Target, YgiT-type zinc finger protein: MQRKRKNMMDTCIWCKNSKLRDGETDIEVNIAGEVVIFPGIKCKICPECGEKYYDADSEQQKHIDEITHRLHTHYKSLHLRRKLSRSGDSLLLRIPRDVEREYGLNENIEVEISAYDKKKIIIEVV

Starting minibinder: MTKKEKLKKLFEKKEEIEEKYDFEFLEVNKIYIDGELSYAQFVFKDENGNKFLITIYNFEDGSFKKKIFLFN

Co-folded model of the target and the binder:
């Protein structure tokens, strides 16, 4: 005899007796100023307070999580902290290997260096 | 902020929820702490025995976000 799964979460956890409705929403992921929008994500919505409920086990949620972590990893790999070092009278900034690979840099590449507001140094490949 | 400090802040937020609402904390489902992206996913049970997840995100600007997940 097949046992029926209990689906007890049809009510809002905040409003208690409000039944959740099927709906869709856009989910925005923002990591360090890079914004990705996932449109039409299926969810349940409380009509009283507007709280949204997502399916923890859905393939759509796995996909959102995967892309979110990939964006964060990519951002982290490009936002590095390095100490300047000194060689004689000159300061050096060593280009991290990940940046070198990402931009295809080598000793034959020419760059333009610009200073901005005394906090930013912009290096552009010519 | 260290990973330990970020984790502590996430658990403090979990404790705030427990103090305000009649939810039973069961377990931690996920923890992710890496630079700008820090979150923990806590499994709760309400008074009717329904299990659900609250994911708490902690951002570098000190803000928090919650998302509610259901099991199906």
């Amino acid at each position: 005899m097949q046992r029926k799964r209990k689906n007890m979460m049809d009510t809002c956890i905040w409003c208690k007796n409000s039944k959740l409705r099927d709906g869709e929403t856009d989910i925005e992921v923002n990591i360090a100023g890079e914004v990705v929008i996932f449109p039409g994500i299926k969810c349940k919505i409380c009509p009283e307070c507007g709280e949204k409920y997502y399916d923890a086990d859905s393939e759509q949620q796995k996909h959102i999580d995967e892309i979110t972590h990939r964006l964060h990893t990519h951002y982290k790999s490009l936002h590095l902290r390095r100490k300047l070092s000194r060689s004689g009278d000159s300061l050096l900034l060593r280009i991290p290997r990940d940046v070198e690979r990402e931009y295809g840099l080598n000793e034959n590449i020419e760059v333009e260096i610009s200073a901005y507001d005394k906090k930013k140094i912009i290096i552009e490949v010519v | 902020m260290t990973k330990k400090e970020k984790l502590k802040k996430l658990f403090e937020k979990k404790e705030e929820i427990e103090e305000k609402y009649d939810f039973e904390f069961l377990e931690v489902n996920k923890i992710y702490i890496d630079g700008e992206l820090s979150y923990a996913q806590f499994v709760f049970k309400d008074e009717n025995g329904n299990k659900f997840l609250i994911t708490i995100y902690n951002f570098e600007d000190g803000s928090f976000k919650k998302k509610i997940f259901l099991f199906n």

All structures and binding effects described here were computed, not measured.

## Design 1

Phe52→Tyr/Leu53→Tyr/Phe69→Leu made a far poorer predicted binder than the parent, the starting sequence. In the parent, Phe52 lay against the target's Met9 and Ile13, Leu53 grazed its Ala56, and Phe69 covered its Tyr54, Ala56 and Gln61. The variant could not be placed reliably on the target, and no single change could yet be blamed.

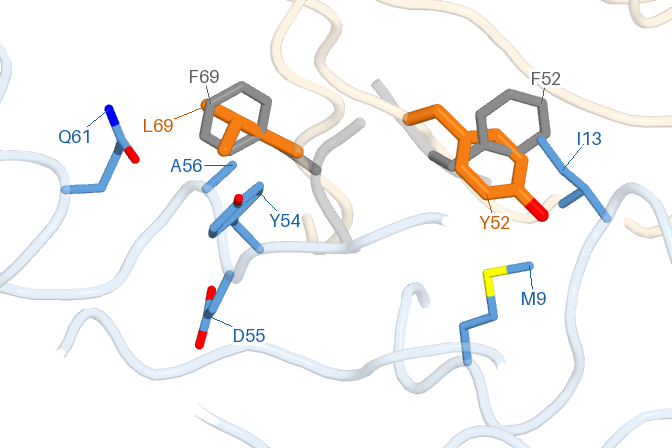
Phe69→Leu and Phe52→Tyr near the target's Met9, Ile13, Tyr54 and Gln61, with old side chains gray, new ones orange and target residues blue. Dashes in these pictures mark polar contacts in a single prediction; the text follows the consensus of the predictions, so the two can differ.

## Design 2

Phe23→Leu/Ile68→Pro/Asn72→Gln was predicted to be very harmful. Phe23 and Ile68 had both touched the target's Ile13 and Trp14, and Asn72 its Asp55. Ile68, in strand 4, also hydrogen-bonded backbone to backbone with the target's Tyr54. Proline lacks an amide hydrogen and suits strands poorly, making it a plausible suspect, but no dependable complex emerged to show this.

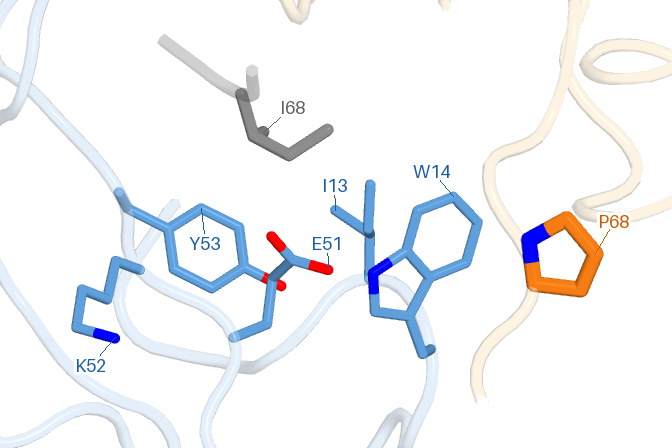
Ile68→Pro near the target's Ile13, Trp14 and Tyr53, with the variant laid onto the parent's pose.

## Design 3

Phe52→Tyr alone was expected to hurt badly, and its binding mode was unresolved. The only addition was a hydroxyl on the strand 3 ring facing the target's Met9 and Ile13. This nonpolar site probably lacked room or a hydrogen-bond partner for it. The change could by itself account for design 1.

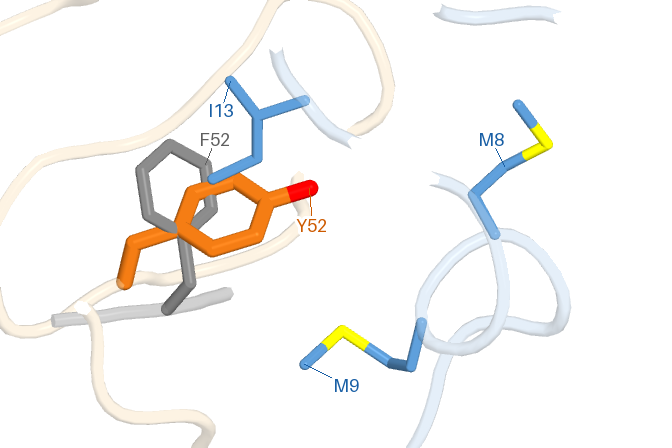
Phe52→Tyr beside the target's Met8, Met9 and Ile13.

## Design 4

With Tyr39→Leu/Glu47→Asn/Phe69→Val, the binder severely underperformed in silico. Leucine could not keep Tyr39's hydrogen bond to the target's His69, and valine offered much less surface than Phe69 to the target's Tyr54, Ala56 and Gln61. Glu47 had only brushed the target's Lys16. Without a trustworthy complex, these explanations remained conjecture.

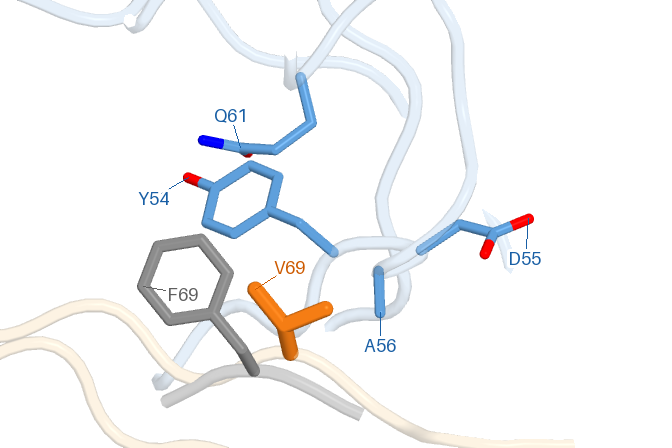
Phe69→Val near the target's Tyr54, Ala56 and Gln61.

## Design 5

Tyr32→His was predicted to be harmless but was not adopted. In strand 1, tyrosine had rested against the target's His69 and His72; the smaller ring reached only His72. The binder's Asp34 also lost its salt bridge to the target's Lys76, so some loosening along this target helix appeared tolerable.

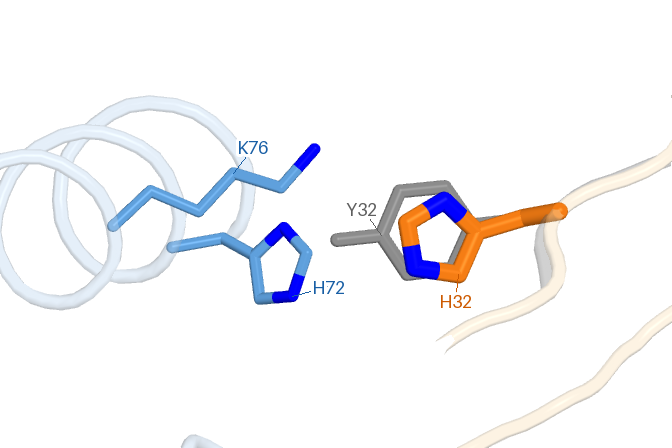
Tyr32→His near the target's His72 and Lys76, with the parent laid onto the new pose.

## Design 6

Glu36→Ile/Tyr39→Asn/Phe52→Trp gave a much poorer predicted binder, with no credible placement. Glu36, in a loop, had touched the target's Tyr75 and hydrogen-bonded to its Ala32 backbone, which an isoleucine side chain cannot do. Asparagine may have been too short for the target's His69, and tryptophan too bulky beside its Met9 and Ile13. These effects were inseparable.

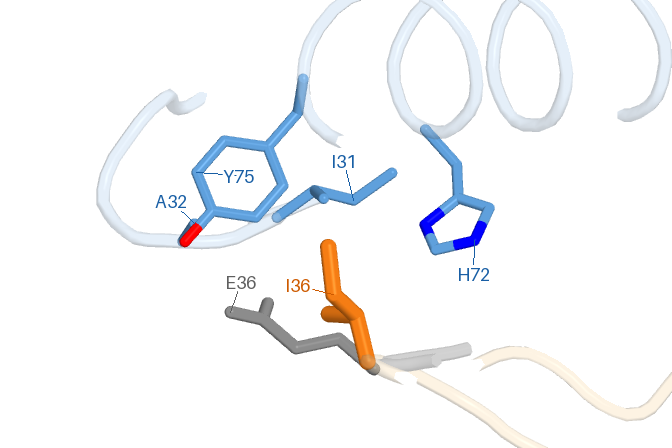
Glu36→Ile near the target's Ala32 and Tyr75, with the variant laid onto the parent's pose.

## Design 7

Ile68→Val outperformed the parent in silico by a wide margin and became the new parent. Valine kept the contacts with the target's Ile13, Trp14, Glu51 and Tyr53, and the backbone pairing with its Tyr54. Elsewhere, the binder's Ile17 gained contact with the target's Trp14, and Leu37 with its Thr68 and His69. Removing one carbon while keeping a strand-friendly, β-branched shape may have let the surfaces settle closer.

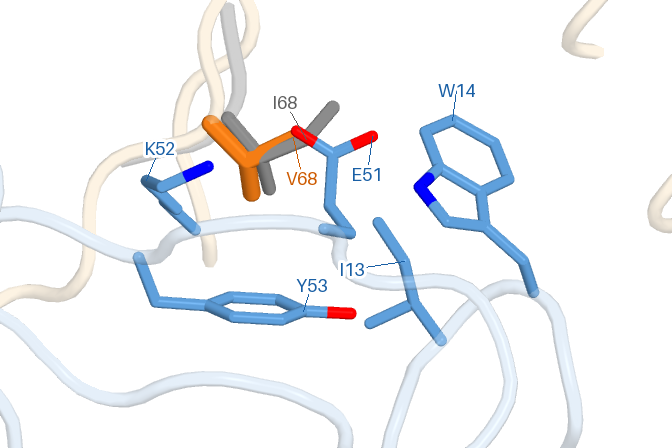
Ile68→Val among the target's Ile13, Trp14, Glu51 and Tyr53.

## Design 8

Asn29→Glu/Asp46→Leu/Lys66→His was predicted to be helpful, and all three changes were carried forward. His66, in strand 4, lay against the target's Trp14 as lysine had, and added a hydrogen bond to its Glu51. Leu46 put a nonpolar side chain lightly against the target's Met9 and Ile13, while position 29 made no lasting contact before or after. Histidine's dual role was a plausible contributor, though it was not tested alone.

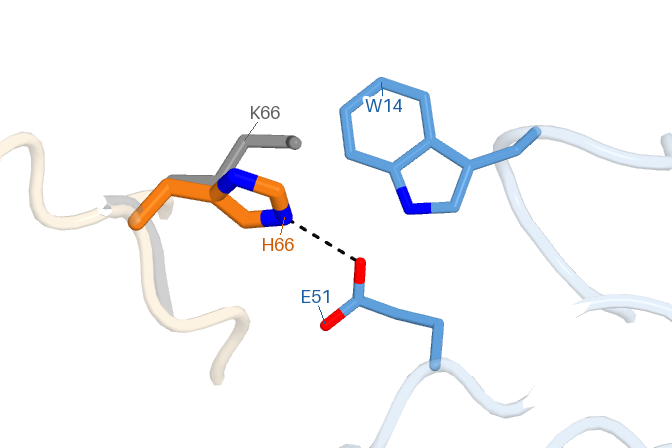
Lys66→His beside the target's Trp14 and Glu51.

## Design 9

Lys30→Pro/Asp34→Glu/Asn50→Glu was expected to hurt considerably. Asp34 had made a backbone hydrogen bond to the target's His72 and a salt bridge to its Lys76; the longer glutamate bonded to its Thr73 instead. Pro30 gave up a faint contact with the target's His69, and Glu50 left its Met9. The binder's Tyr32 also lost both target histidines, suggesting that strand 1 had shifted, perhaps distorted by proline.

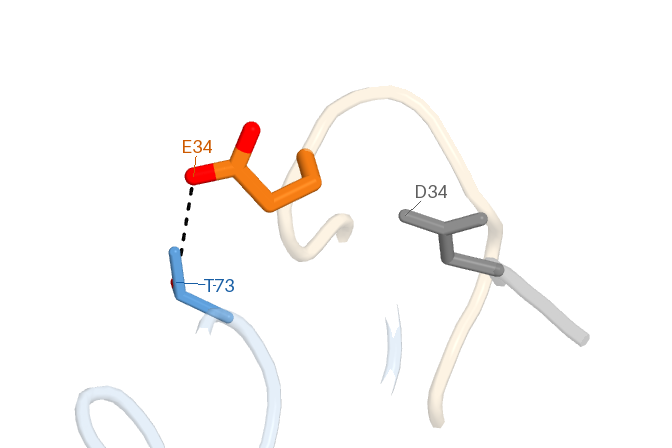
Asp34→Glu beside the target's Thr73, with the parent laid onto the new pose.

## Design 10

Asn50→Glu/Lys51→Glu/Tyr57→Phe, all in strand 3, was predicted to be neutral, so the parent stayed. Glu50 retained asparagine's contact with the target's Met9. Glu51, like lysine, skimmed that residue, and also approached the target's Arg3 and Lys6, whose positive charges could suit an acid. Position 57 had no persistent target contact with either ring.

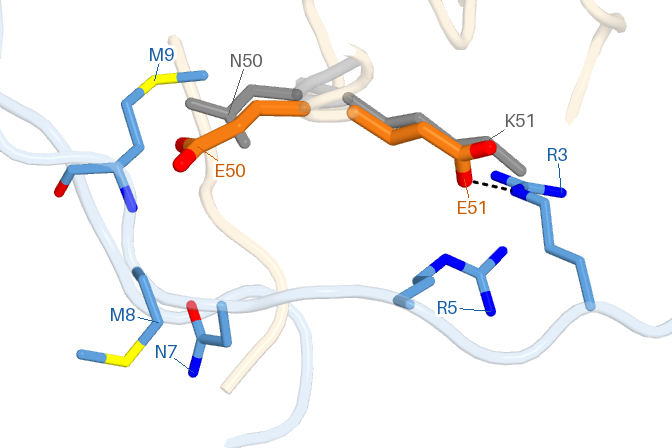
Asn50→Glu and Lys51→Glu near the target's Arg3, Arg5 and Met9.

## Design 11

Asn72→Gln was expected neither to help nor to hurt, and was not kept. The binder's last residue traded a hydrogen bond with the target's Asp55 for a backbone-mediated one with its Asp57. The chain end apparently accommodated either amide, making this change an unlikely cause of design 2's result.

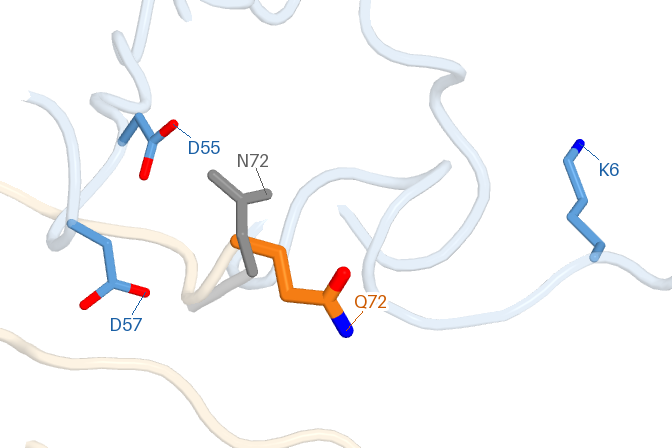
Asn72→Gln near the target's Lys6, Asp55 and Asp57.

## Design 12

Leu70→Ser yielded a far poorer predicted binder. Serine preserved strand 4's backbone bonds to the target's Tyr54 and Ala56 and still touched its Met9, but lost leucine's contact with its Tyr53. The binder's Tyr32 and Asp34 also lost contacts on the target helix. Strand pairing seemed to need a substantial nonpolar side chain supporting it.

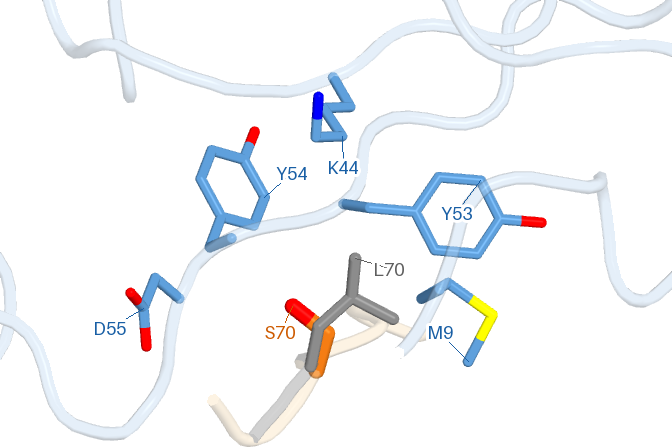
Leu70→Ser near the target's Met9, Tyr53 and Tyr54.

## Design 13

On its own, Asn50→Glu underperformed in silico. Both residues touched the target's Met9, but the binder's Asp34 lost its bonds to the target's His72 and Lys76, and Leu37 its contact with the target's Thr68. Local contacts did not explain these distant losses, or why the same change had been tolerated within design 10.

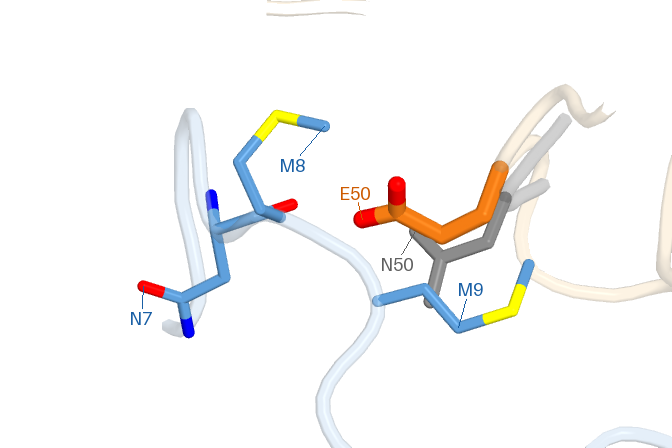
Asn50→Glu beside the target's Asn7, Met8 and Met9.

## Design 14

Asn50→Ile/Lys67→Phe/Phe69→Ile was predicted to be strongly harmful. Ile50 extended beyond the target's Met9 to its Asn7 and Met8, and Phe67 settled against its Ile27 and Tyr54, where lysine had merely grazed Ile27. However, Ile69 fell short of the target's Gln61, and the binder's His66 left the target's Trp14. Added nonpolar contact did not ensure a better fit. Every design replacing Phe69 fared badly, though always alongside other changes.

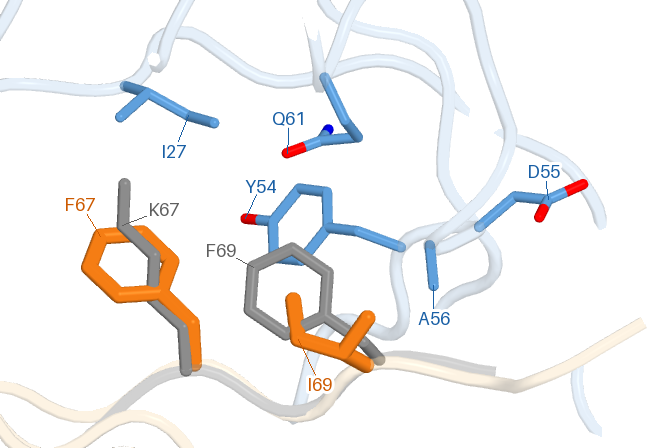
Phe69→Ile and Lys67→Phe near the target's Ile27, Tyr54 and Gln61.

## Design 15

Asp34→Leu/Lys51→Glu/Val68→Gln fell far short of the parent in silico. Leu34 forfeited the salt bridge to the target's Lys76, while Glu51 gained one to its Arg5. Gln68 lost valine's contact with the target's Ile13 and hydrogen-bonded to its Glu51 and Lys52 backbone, while the binder's His66 lost its own bond to that glutamate. A longer, polar residue may have suited position 68 poorly, but it was not isolated.

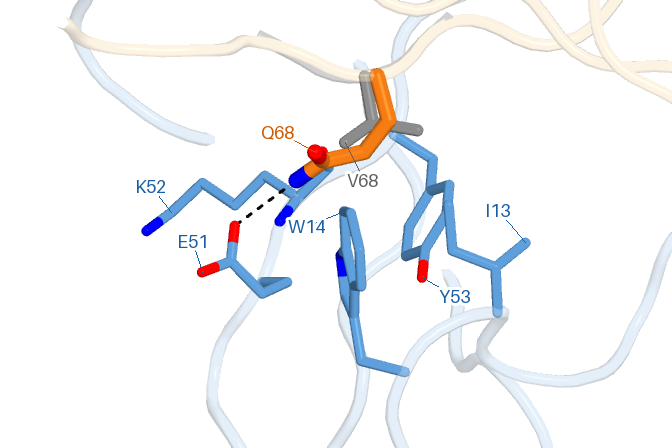
Val68→Gln among the target's Ile13, Trp14, Glu51 and Lys52.

## Design 16

Tyr39→Lys made a poorer predicted binder. From strand 2, tyrosine had both leaned against and hydrogen-bonded to the target's His69; lysine found no stable partner. The binder's Tyr32 and Asp34 lost helix contacts too. A rigid ring with a polar tip probably held this region in a way that lysine, and perhaps the earlier leucine and asparagine, could not.

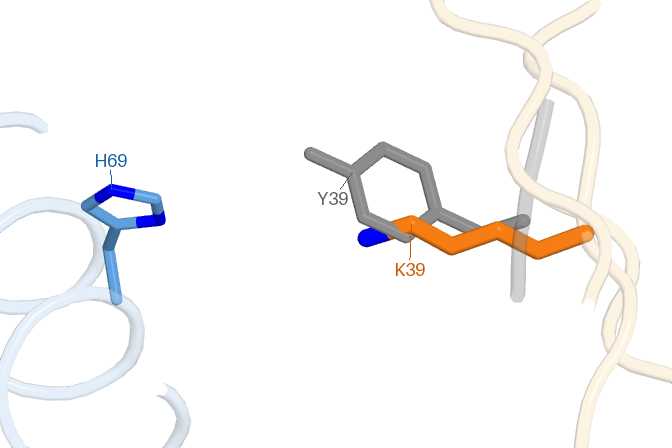
Tyr39→Lys beside the target's His69.

## Design 17

Lys51→Glu alone was predicted to be harmless, with no advantage over the parent, which was retained. A marginal contact with the target's Met9 gave way to a salt bridge with its Arg5 and a backbone hydrogen bond to its Asn7. Such bonds near a chain end may be too exposed and mobile to add much.

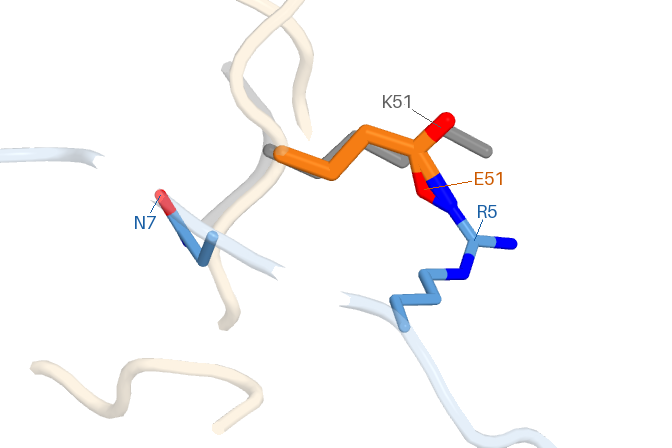
Lys51→Glu near the target's Arg5 and Asn7.

## What the predictions favored

Design 8 was the best overall, a far better predicted binder than the start. It carried Asn29→Glu/Asp46→Leu/Lys66→His/Ile68→Val.

Final sequence: MTKKEKLKKLFEKKEEIEEKYDFEFLEVEKIYIDGELSYAQFVFKLENGNKFLITIYNFEDGSFKHKVFLFN

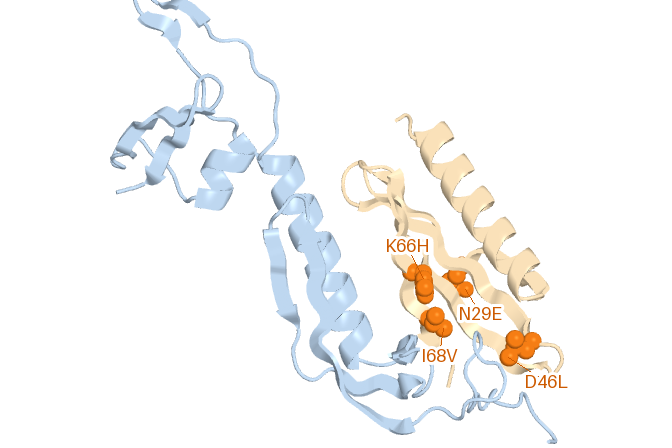
The final complex, with the target pale blue, the binder pale orange and side chains differing from the start as orange spheres.

The predictions favored an intact strand 4 paired with the target's Tyr54 and Ala56. It carried compact valine at 68, nonpolar leucine at 70 and, on weaker evidence, phenylalanine at 69 and histidine at 66. The target's Met9, Ile13 and Trp14 were covered by largely nonpolar binder residues: Ile17, Tyr21, Phe23, Phe52 and Ile54.

On the target helix bearing His69, His72 and Lys76, the models favored Tyr39's ring and hydroxyl, supported by the binder's Tyr32, Asp34 and Leu37. Binder positions 32, 51 and 72 tolerated the single changes tried. The predictions argued against a hydroxyl at 52, a small polar residue at 70, lysine at 39, glutamate alone at 50 and, less certainly, proline in the contacting strands. They rewarded close fit over simply adding salt bridges or bulk.